Q: What is the target?

A: The chemotaxis protein CheC from Simiduia, or possibly one domain of it. The binder is a nanobody. All structures and binding outcomes here are computed, not measured.

Q: Here are the sequences, each numbered consecutively, without antibody numbering.

Target: MSYPLPFSETHRDCLQEVANVAMGAAAESLADYVGGFVELPIPVIRYLAPNQLYEGLIEQHGECQVSAGVQAFAGENGAAYAMVVVSDESLLALAKARQLTLDDLEVEQNLVRALTATITETCLTMMAELSGREFTFEPLFIAGMHEPLANLHLDDLVSLDFVTSVEICYTLENSPFACDLLLLFPETLNQPLLDLLDQILAQ

Starting nanobody: DVQLQASGGGSVQAGGSLRLSCVASQNIFSTSANGWYRQVPGSQRERVALIFRAIPNYAGSVEGRFTISRDNAKNSIYLQMNNLKPEDSAVYYCRAVNRGSYWGQGTQVTVSS

Computed backbone of the complex, before any changes:
Amino acid sequence: MSYPLPFSETHRDCLQEVANVAMGAAAESLADYVGGFVELPIPVIRYLAPNQLYEGLIEQHGECQVSAGVQAFAGENGAAYAMVVVSDESLLALAKARQLTLDDLEVEQNLVRALTATITETCLTMMAELSGREFTFEPLFIAGMHEPLANLHLDDLVSLDFVTSVEICYTLENSPFACDLLLLFPETLNQPLLDLLDQILAQ
Amino acid sequence: DVQLQASGGGSVQAGGSLRLSCVASQNIFSTSANGWYRQVPGSQRERVALIFRAIPNYAGSVEGRFTISRDNAKNSIYLQMNNLKPEDSAVYYCRAVNRGSYWGQGTQVTVSS
């Protein structure tokens, strides 16, 4: 369960529209990267306490070990995060699609970085273009490799009471591959996000 | 399903103008981000212009020379290209992005010096 969003239904719908476009564009980049057909569910927007960040991921990954890459991005008003989470089964499926052998940790880390960059570069570039903003990107980092979800310490990532999350689970037809993309906007960004949505709505 | 049909390409001297059109078989442009991309053989497609609601965004190389517009009543988007340069020669593709991405077949633009 999530808390009520700290902005109006009109703002929520606008954010949904932005998410649909940006995450849909990222799905196309993912499809090209893996060489498959990516299904397009509707992105989910939630307002969560830090201890609730795992709830959506549990349904997708259960007790499986996961790996995660994180791309921090910043505007004038502070940083938000884009995180890609993939199970061990999905990472193996991806390696096979890329004709790679997972024979050491460095190869696996590079594959997670490449997957994360493929998704986040397109998603975040599209968001910037849709909003007329420019983002700066910090170096992408690995939040965890082959770990239970609890060991990712997602609440440390944002260090906040609440976060607006926008999340989607990408799946491929005829493949066990799936991965999650989460956009995490810390509570300090609530007013900047509202201002951005007001700009889009004024059009 | 949804079909995008690009047209309006051709040959023109440097400094000239062209107007590209893209018509959709369904009303898709009103609920999507819409754009024009271009590709030179051997290179990746690059964004030229994108419009979302009423906010346009342009590649730096074409800003001030190209204008994207949308006519929802005609299910169409346009790219007005002024002061064309030889570097603008490419196949131009229209695109509509919402929860998926739809591409037109492309129209060739050739600018001679």
């Amino acid at each position: 369960m999530s808390y009520p969003l700290p902005f109006s239904e009109t703002h929520r719908d606008c954010l949904q529209e932005v998410a649909n476009v940006a995450m849909g564009a990222a799905a196309e980049s993912l499809a090209d990267y893996v060489g498959g057909f990516v299904e397009l569910p509707i992105p989910v927007i939630r307002y969560l306490a830090p201890n609730q960040l795992y709830e959506g991921l549990i349904e997708q990954h259960g007790e499986c070990q996961v790996s995660a890459g994180v791309q921090a991005f910043a505007g004038e008003n502070g940083a938000a995060y884009a995180m890609v989470v993939v199970s061990d089964e999905s990472l193996l499926a991806l390696a096979k699609a890329r004709q790679l052998t997972l024979d050491d940790l460095e190869v696996e880390q590079n594959l997670v970085r490449a997957l994360t960059a493929t998704i986040t570069e397109t998603c975040l570039t599209m968001m910037a273009e849709l909003s007329g903003r420019e983002f700066t990107f910090e170096p992408l980092f690995i939040a965890g490799m082959h770990e239970p979800l609890a060991n990712l310490h997602l609440d440390d990532l944002v260090s906040l009471d609440f976060v607006t999350s926008v999340e989607i689970c990408y799946t491929l037809e005829n493949s066990p591959f799936a991965c999650d993309l989460l956009l995490l906007f810390p509570e300090t960004l609530n007013q900047p996000l509202l201002d951005l949505l007001d700009q889009i709505l004024a059009q | 399903d949804v079909q995008l049909q690009a047209s309006g390409g051709g040959s023109v001297q440097a400094g000239g103008s062209l107007r590209l059109s893209c018509v959709a078989s369904q009303n898709i442009f009103s609920t999507s981000a819409n754009g024009w991309y271009r590709q030179v053989p051997g290179s990746q497609r690059e964004r030229v212009a994108l419009i979302f609601r009423a906010i346009p965004n342009y590649a730096g190389s074409v800003e001030g020379r190209f204008t994207i517009s949308r006519d929802n009543a005609k299910n169409s988007i346009y790219l007005q290209m002024n002061n064309l340069k030889p570097e603008d020669s490419a196949v131009y593709y229209c695109r509509a992005v919402n929860r998926g991405s739809y591409w037109g077949q492309g129209t060739q633009v050739t600018v001679s010096s």

Where does the nanobody sit?

A: Mainly against two helices, where the target's hydrophobic Val18, Val21 and Leu130 lie among acidic Glu17, Glu28 and Glu129. The nanobody's Phe52 and Val97 meet the hydrophobic patch, while Arg53, Arg95 and Arg47 pair with those glutamates, respectively. Each mutant is compared with the parent, the best design so far.

Q: Claim: the L50S, G100L mutant and the parent bind about equally. True or false?

A: False; it is predicted to bind worse. In the parent, CDR2's Leu50 rests against target Glu129, and CDR3's Gly100 grazes target Leu40. The mutant has no reliable pose, and either replacement could be responsible.

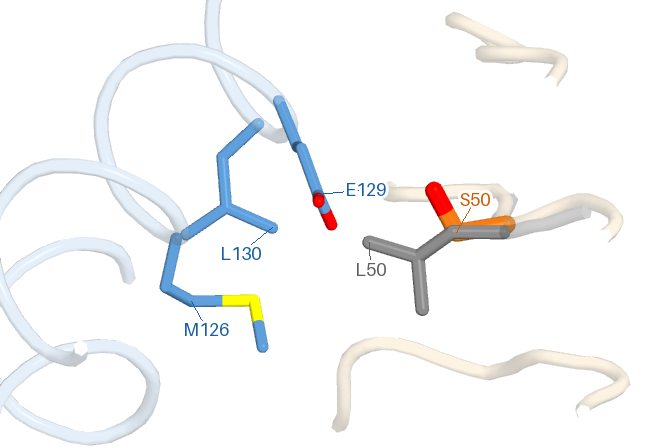
L50S near target Met126, Glu129 and Leu130, with the old side chain gray, the new one orange and target residues blue. Each close-up shows one of several predicted models, with close polar atoms joined by dashes; a bond that most other predictions lack is treated as absent in the text.

Q: Can you tell me whether N57R improves or worsens binding?

A: It improves predicted binding. Asn57 in CDR2 only leans on target Glu129. The longer arginine hydrogen-bonds to the backbone of target Glu129 and Ser131 and touches Gly132, plausibly anchoring this edge. Nanobody Phe52 also reaches target Ile200. This becomes the parent.

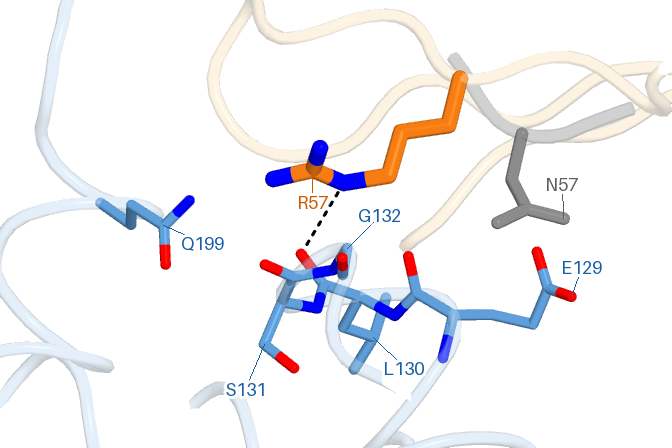
N57R beside target Glu129, Ser131 and Gly132.

Q: Could N98T cost the binder some grip?

A: Yes, the predicted grip loosens. Either residue at this CDR3 position only brushes target Asn20, Val21 and Gly24, so the contacts don't explain it.

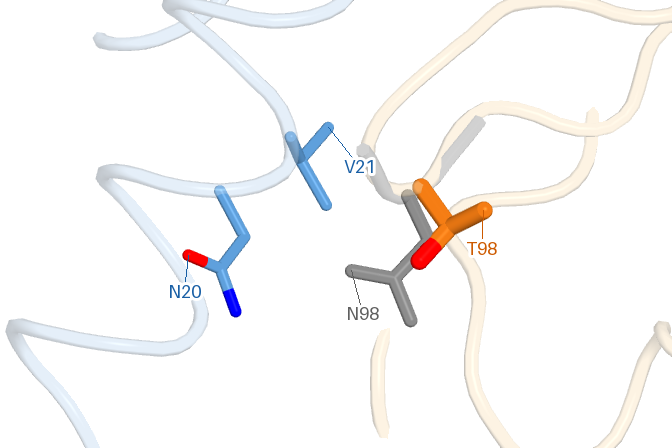
N98T near target Asn20 and Val21.

Q: Claim: F52V with R99N binds about as well as the parent. True?

A: False; predicted binding is far worse, with no dependable pose. The parent's Phe52 touches target Glu17, Val18, Leu130 and Ile200, and Arg99 lies along Asn20 and Ile42. Both replacements are smaller and may leave gaps.

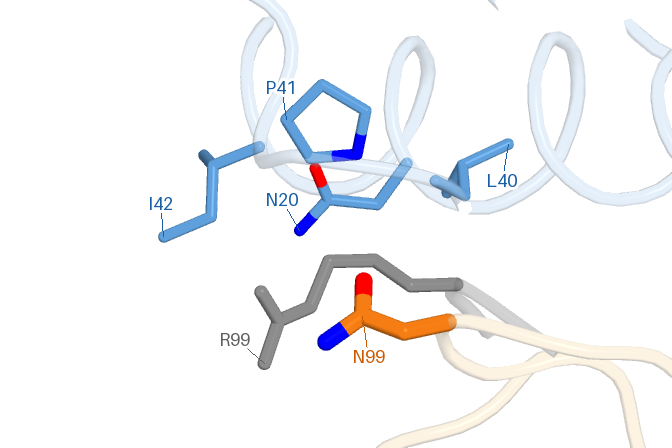
R99N, with the mutant laid onto the parent's pose, near target Asn20, Leu40 and Ile42.

Q: Does V97I improve or worsen binding?

A: It greatly worsens predicted binding. Isoleucine keeps this CDR3 position's contacts with target Val21 and Ala25 and adds Met126. That looks chemically suitable, leaving the drop unexplained.

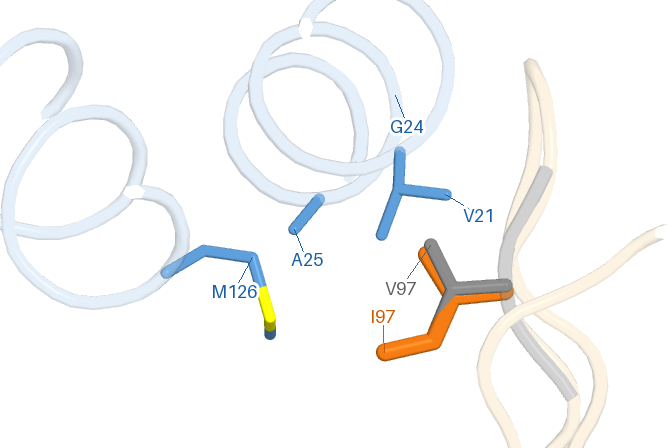
V97I among target Val21, Ala25 and Met126.

Q: Could V97I with G100R loosen the grip?

A: No, the predicted grip tightens. Ile97 again reaches target Met126, and Arg100 lies against target Leu40, where glycine has no steady contact. Since V97I alone does badly, the arginine probably makes the difference, though it is not tested alone. Both replacements carry forward.

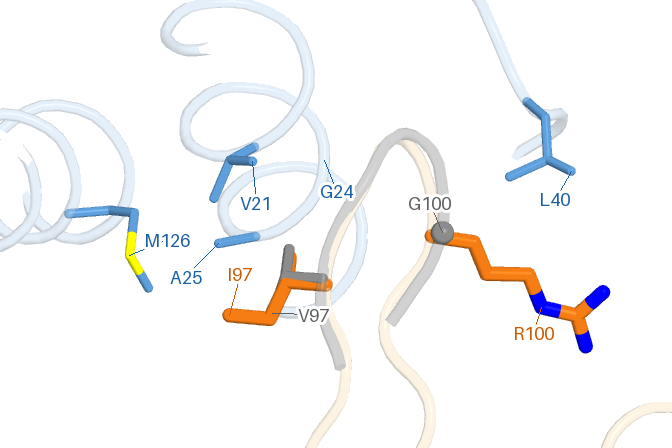
V97I and G100R with target Val21, Leu40 and Met126.

Q: True or false: N98H with S101P binds much like the parent?

A: False; it is predicted to bind far worse and finds no reliable pose. Asn98 hardly meets the target, but Ser101 hydrogen-bonds to target Glu28. Proline cannot donate that bond and restricts the backbone, though histidine may share the blame.

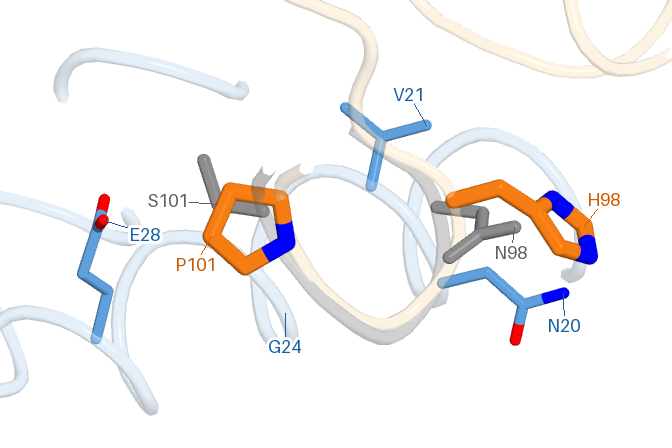
S101P and N98H near target Asn20, Val21 and Glu28.

Q: Does N98T help or hurt on this parent?

A: It hurts predicted binding badly. Its own faint contacts are unchanged, while nanobody Arg57 loses backbone hydrogen bonds to target Leu130 and Ser131 and contact with Gly132. Threonine's branching might disturb CDR3's shape.

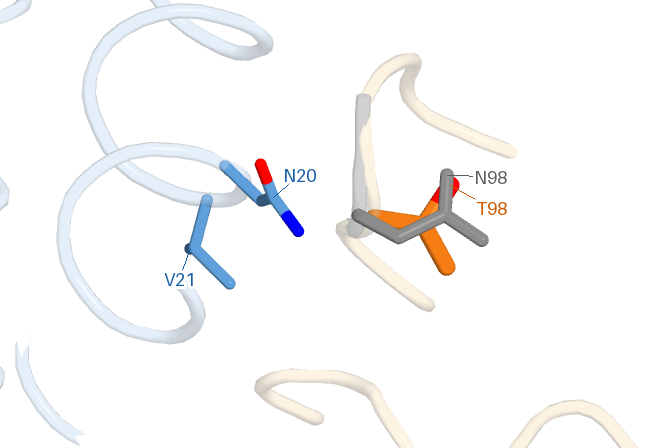
N98T beside target Asn20 and Val21.

Q: Could P56I cost some grip?

A: No, the predicted grip stays about the same. Neither residue steadily touches the target, but CDR2's contacts shift. Ala54 gains a backbone hydrogen bond with target Ile200, and Arg53 trades packing against Glu17 for Ile200. Arg57 loses its bonds to target Leu130 and Ser131. Gains and losses may cancel, and the parent stays.

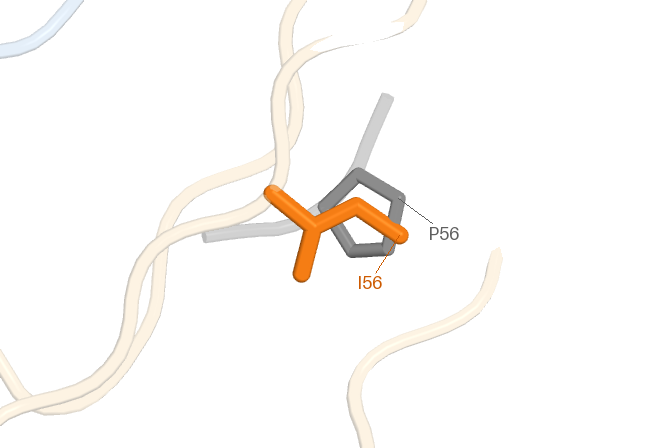
P56I, with no target residue close enough to draw.

Q: Claim: F29L with P56I binds about as well as the parent. True?

A: False; it is predicted to bind better. Neither position steadily contacts the target, before or after. CDR2 shifts much as with P56I alone, and Ile55 also meets target Leu130. F29L in CDR1 therefore seems to tip the balance, perhaps through loop shape. Both are kept.

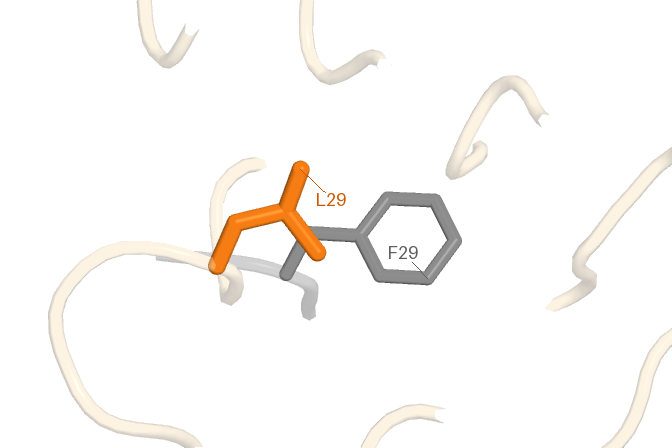
F29L, with no target residue within drawing range.

Q: Can you tell me whether F52I improves or worsens binding?

A: It sharply worsens predicted binding, leaving no trustworthy pose. Isoleucine is also hydrophobic, but probably cannot span target Glu17, Val18, Leu130 and Ile200 as the flat ring does.

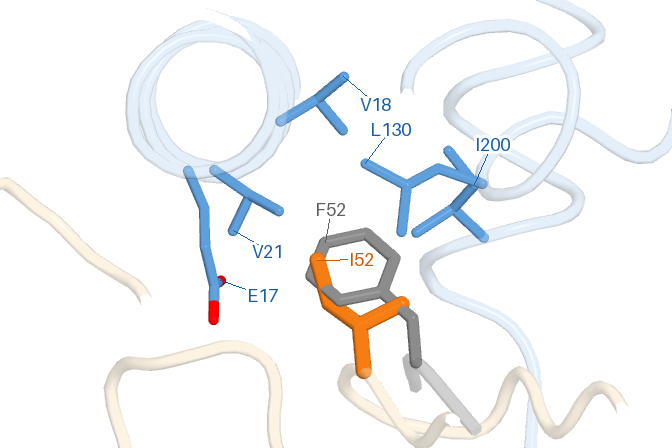
F52I among target Glu17, Val18, Leu130 and Ile200.

Q: Could A33V with F52Y weaken the hold?

A: Yes, the predicted hold is far weaker and the pose uncertain. CDR1's Ala33 sits against target Val21, where valine may crowd it. Tyrosine brings a hydroxyl into Phe52's largely hydrophobic surroundings. Either could be costly.

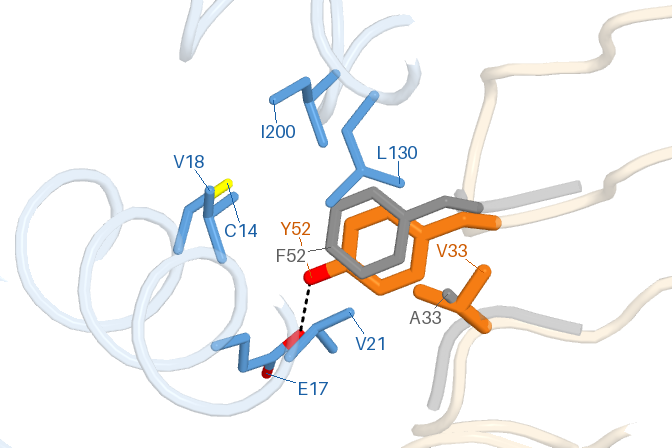
F52Y and A33V near target Val18, Val21 and Leu130.

Q: True or false: L50Y with R100H binds about like the parent?

A: False; predicted binding is far worse. Leu50 by now only skims the target, whereas tyrosine presses on Glu129 and Leu130. Histidine loses Arg100's contact with target Leu40. Nanobody Ala33 also leaves target Val21, and Arg57 loses its bond to Ala128, suggesting that the pair unseats the binder.

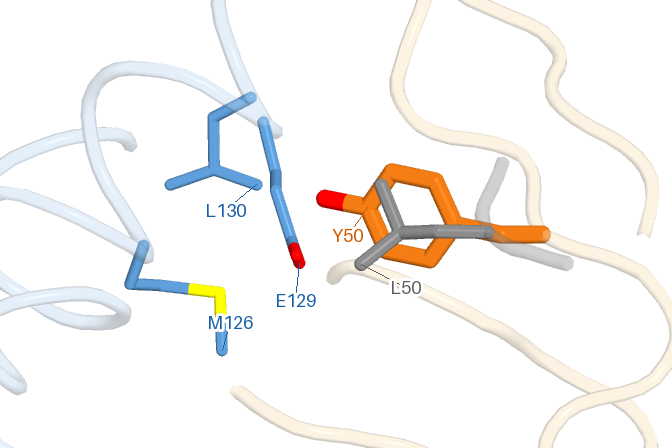
L50Y beside target Met126, Glu129 and Leu130.

Q: Does A33S with R53Y improve or worsen binding?

A: It makes predicted binding much worse, with no settled pose. Tyrosine cannot replace Arg53's salt bridge to target Glu17, and serine puts a polar group against target Val21. Their effects cannot be separated.

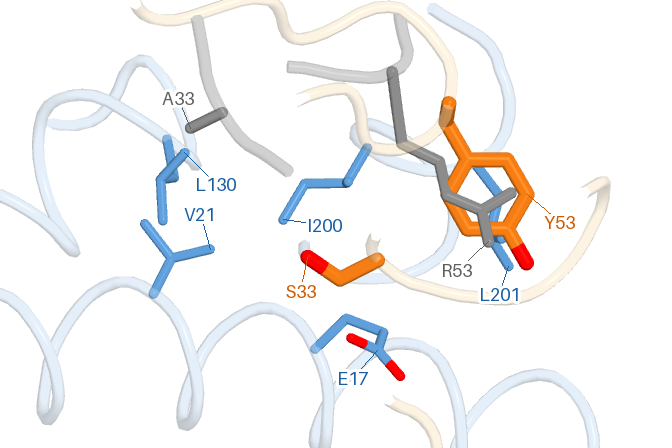
R53Y and A33S near target Glu17, Val21 and Ile200.

Q: Could A33L with F52W cost some grip?

A: Yes, the predicted grip loosens greatly, and no pose is convincing. Ala33 and Phe52 already touch the target's hydrophobic patch, so enlarging both may overfill the space.

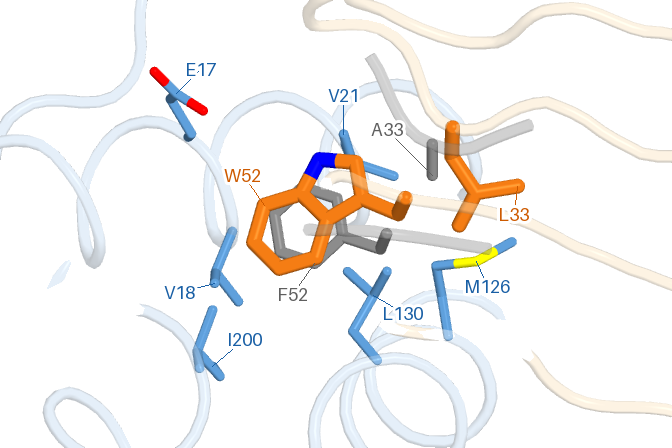
F52W and A33L near target Val18, Val21 and Leu130.

Q: Which design is best overall?

A: The one carrying F29L, P56I, N57R, V97I and G100R. It is predicted to bind far better than the start, with a confidently modelled interface.

Final sequence: DVQLQASGGGSVQAGGSLRLSCVASQNILSTSANGWYRQVPGSQRERVALIFRAIIRYAGSVEGRFTISRDNAKNSIYLQMNNLKPEDSAVYYCRAINRRSYWGQGTQVTVSS

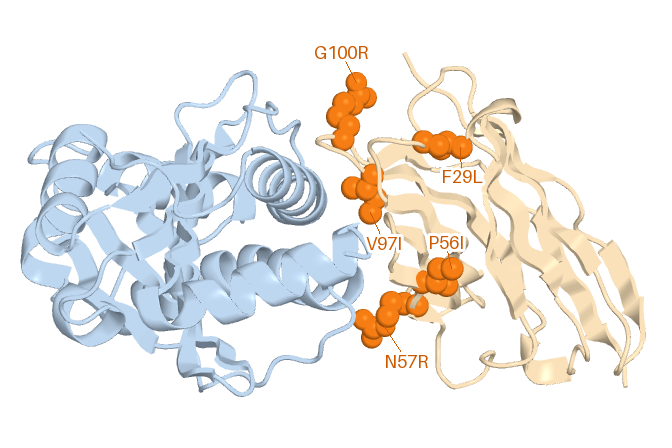
The final complex, with the target pale blue, the binder pale orange and side chains that differ from the start as orange spheres.

Q: What does this target want from a binder?

A: The predictions favor a close hydrophobic fit ringed by arginines. On the nanobody, that means Phe52 against target Val18, Leu130 and Ile200, with small Ala33 against Val21. Arg47, Arg53, Arg57 and Arg95 pair with target Glu129, Glu17, Glu134 and Glu28, respectively. Ser101 and Trp103 also hydrogen-bond to Glu28, while Arg99 and Arg100 cover the target's Leu40 loop.

Context matters: Ile97 helps only alongside Arg100, and Ile56 only with Leu29. The predictions disfavor isoleucine at 52 and threonine at 98. Other replacements at 33, 50, 52, 53, 99 and 101 also fare poorly, though only ever tested in pairs.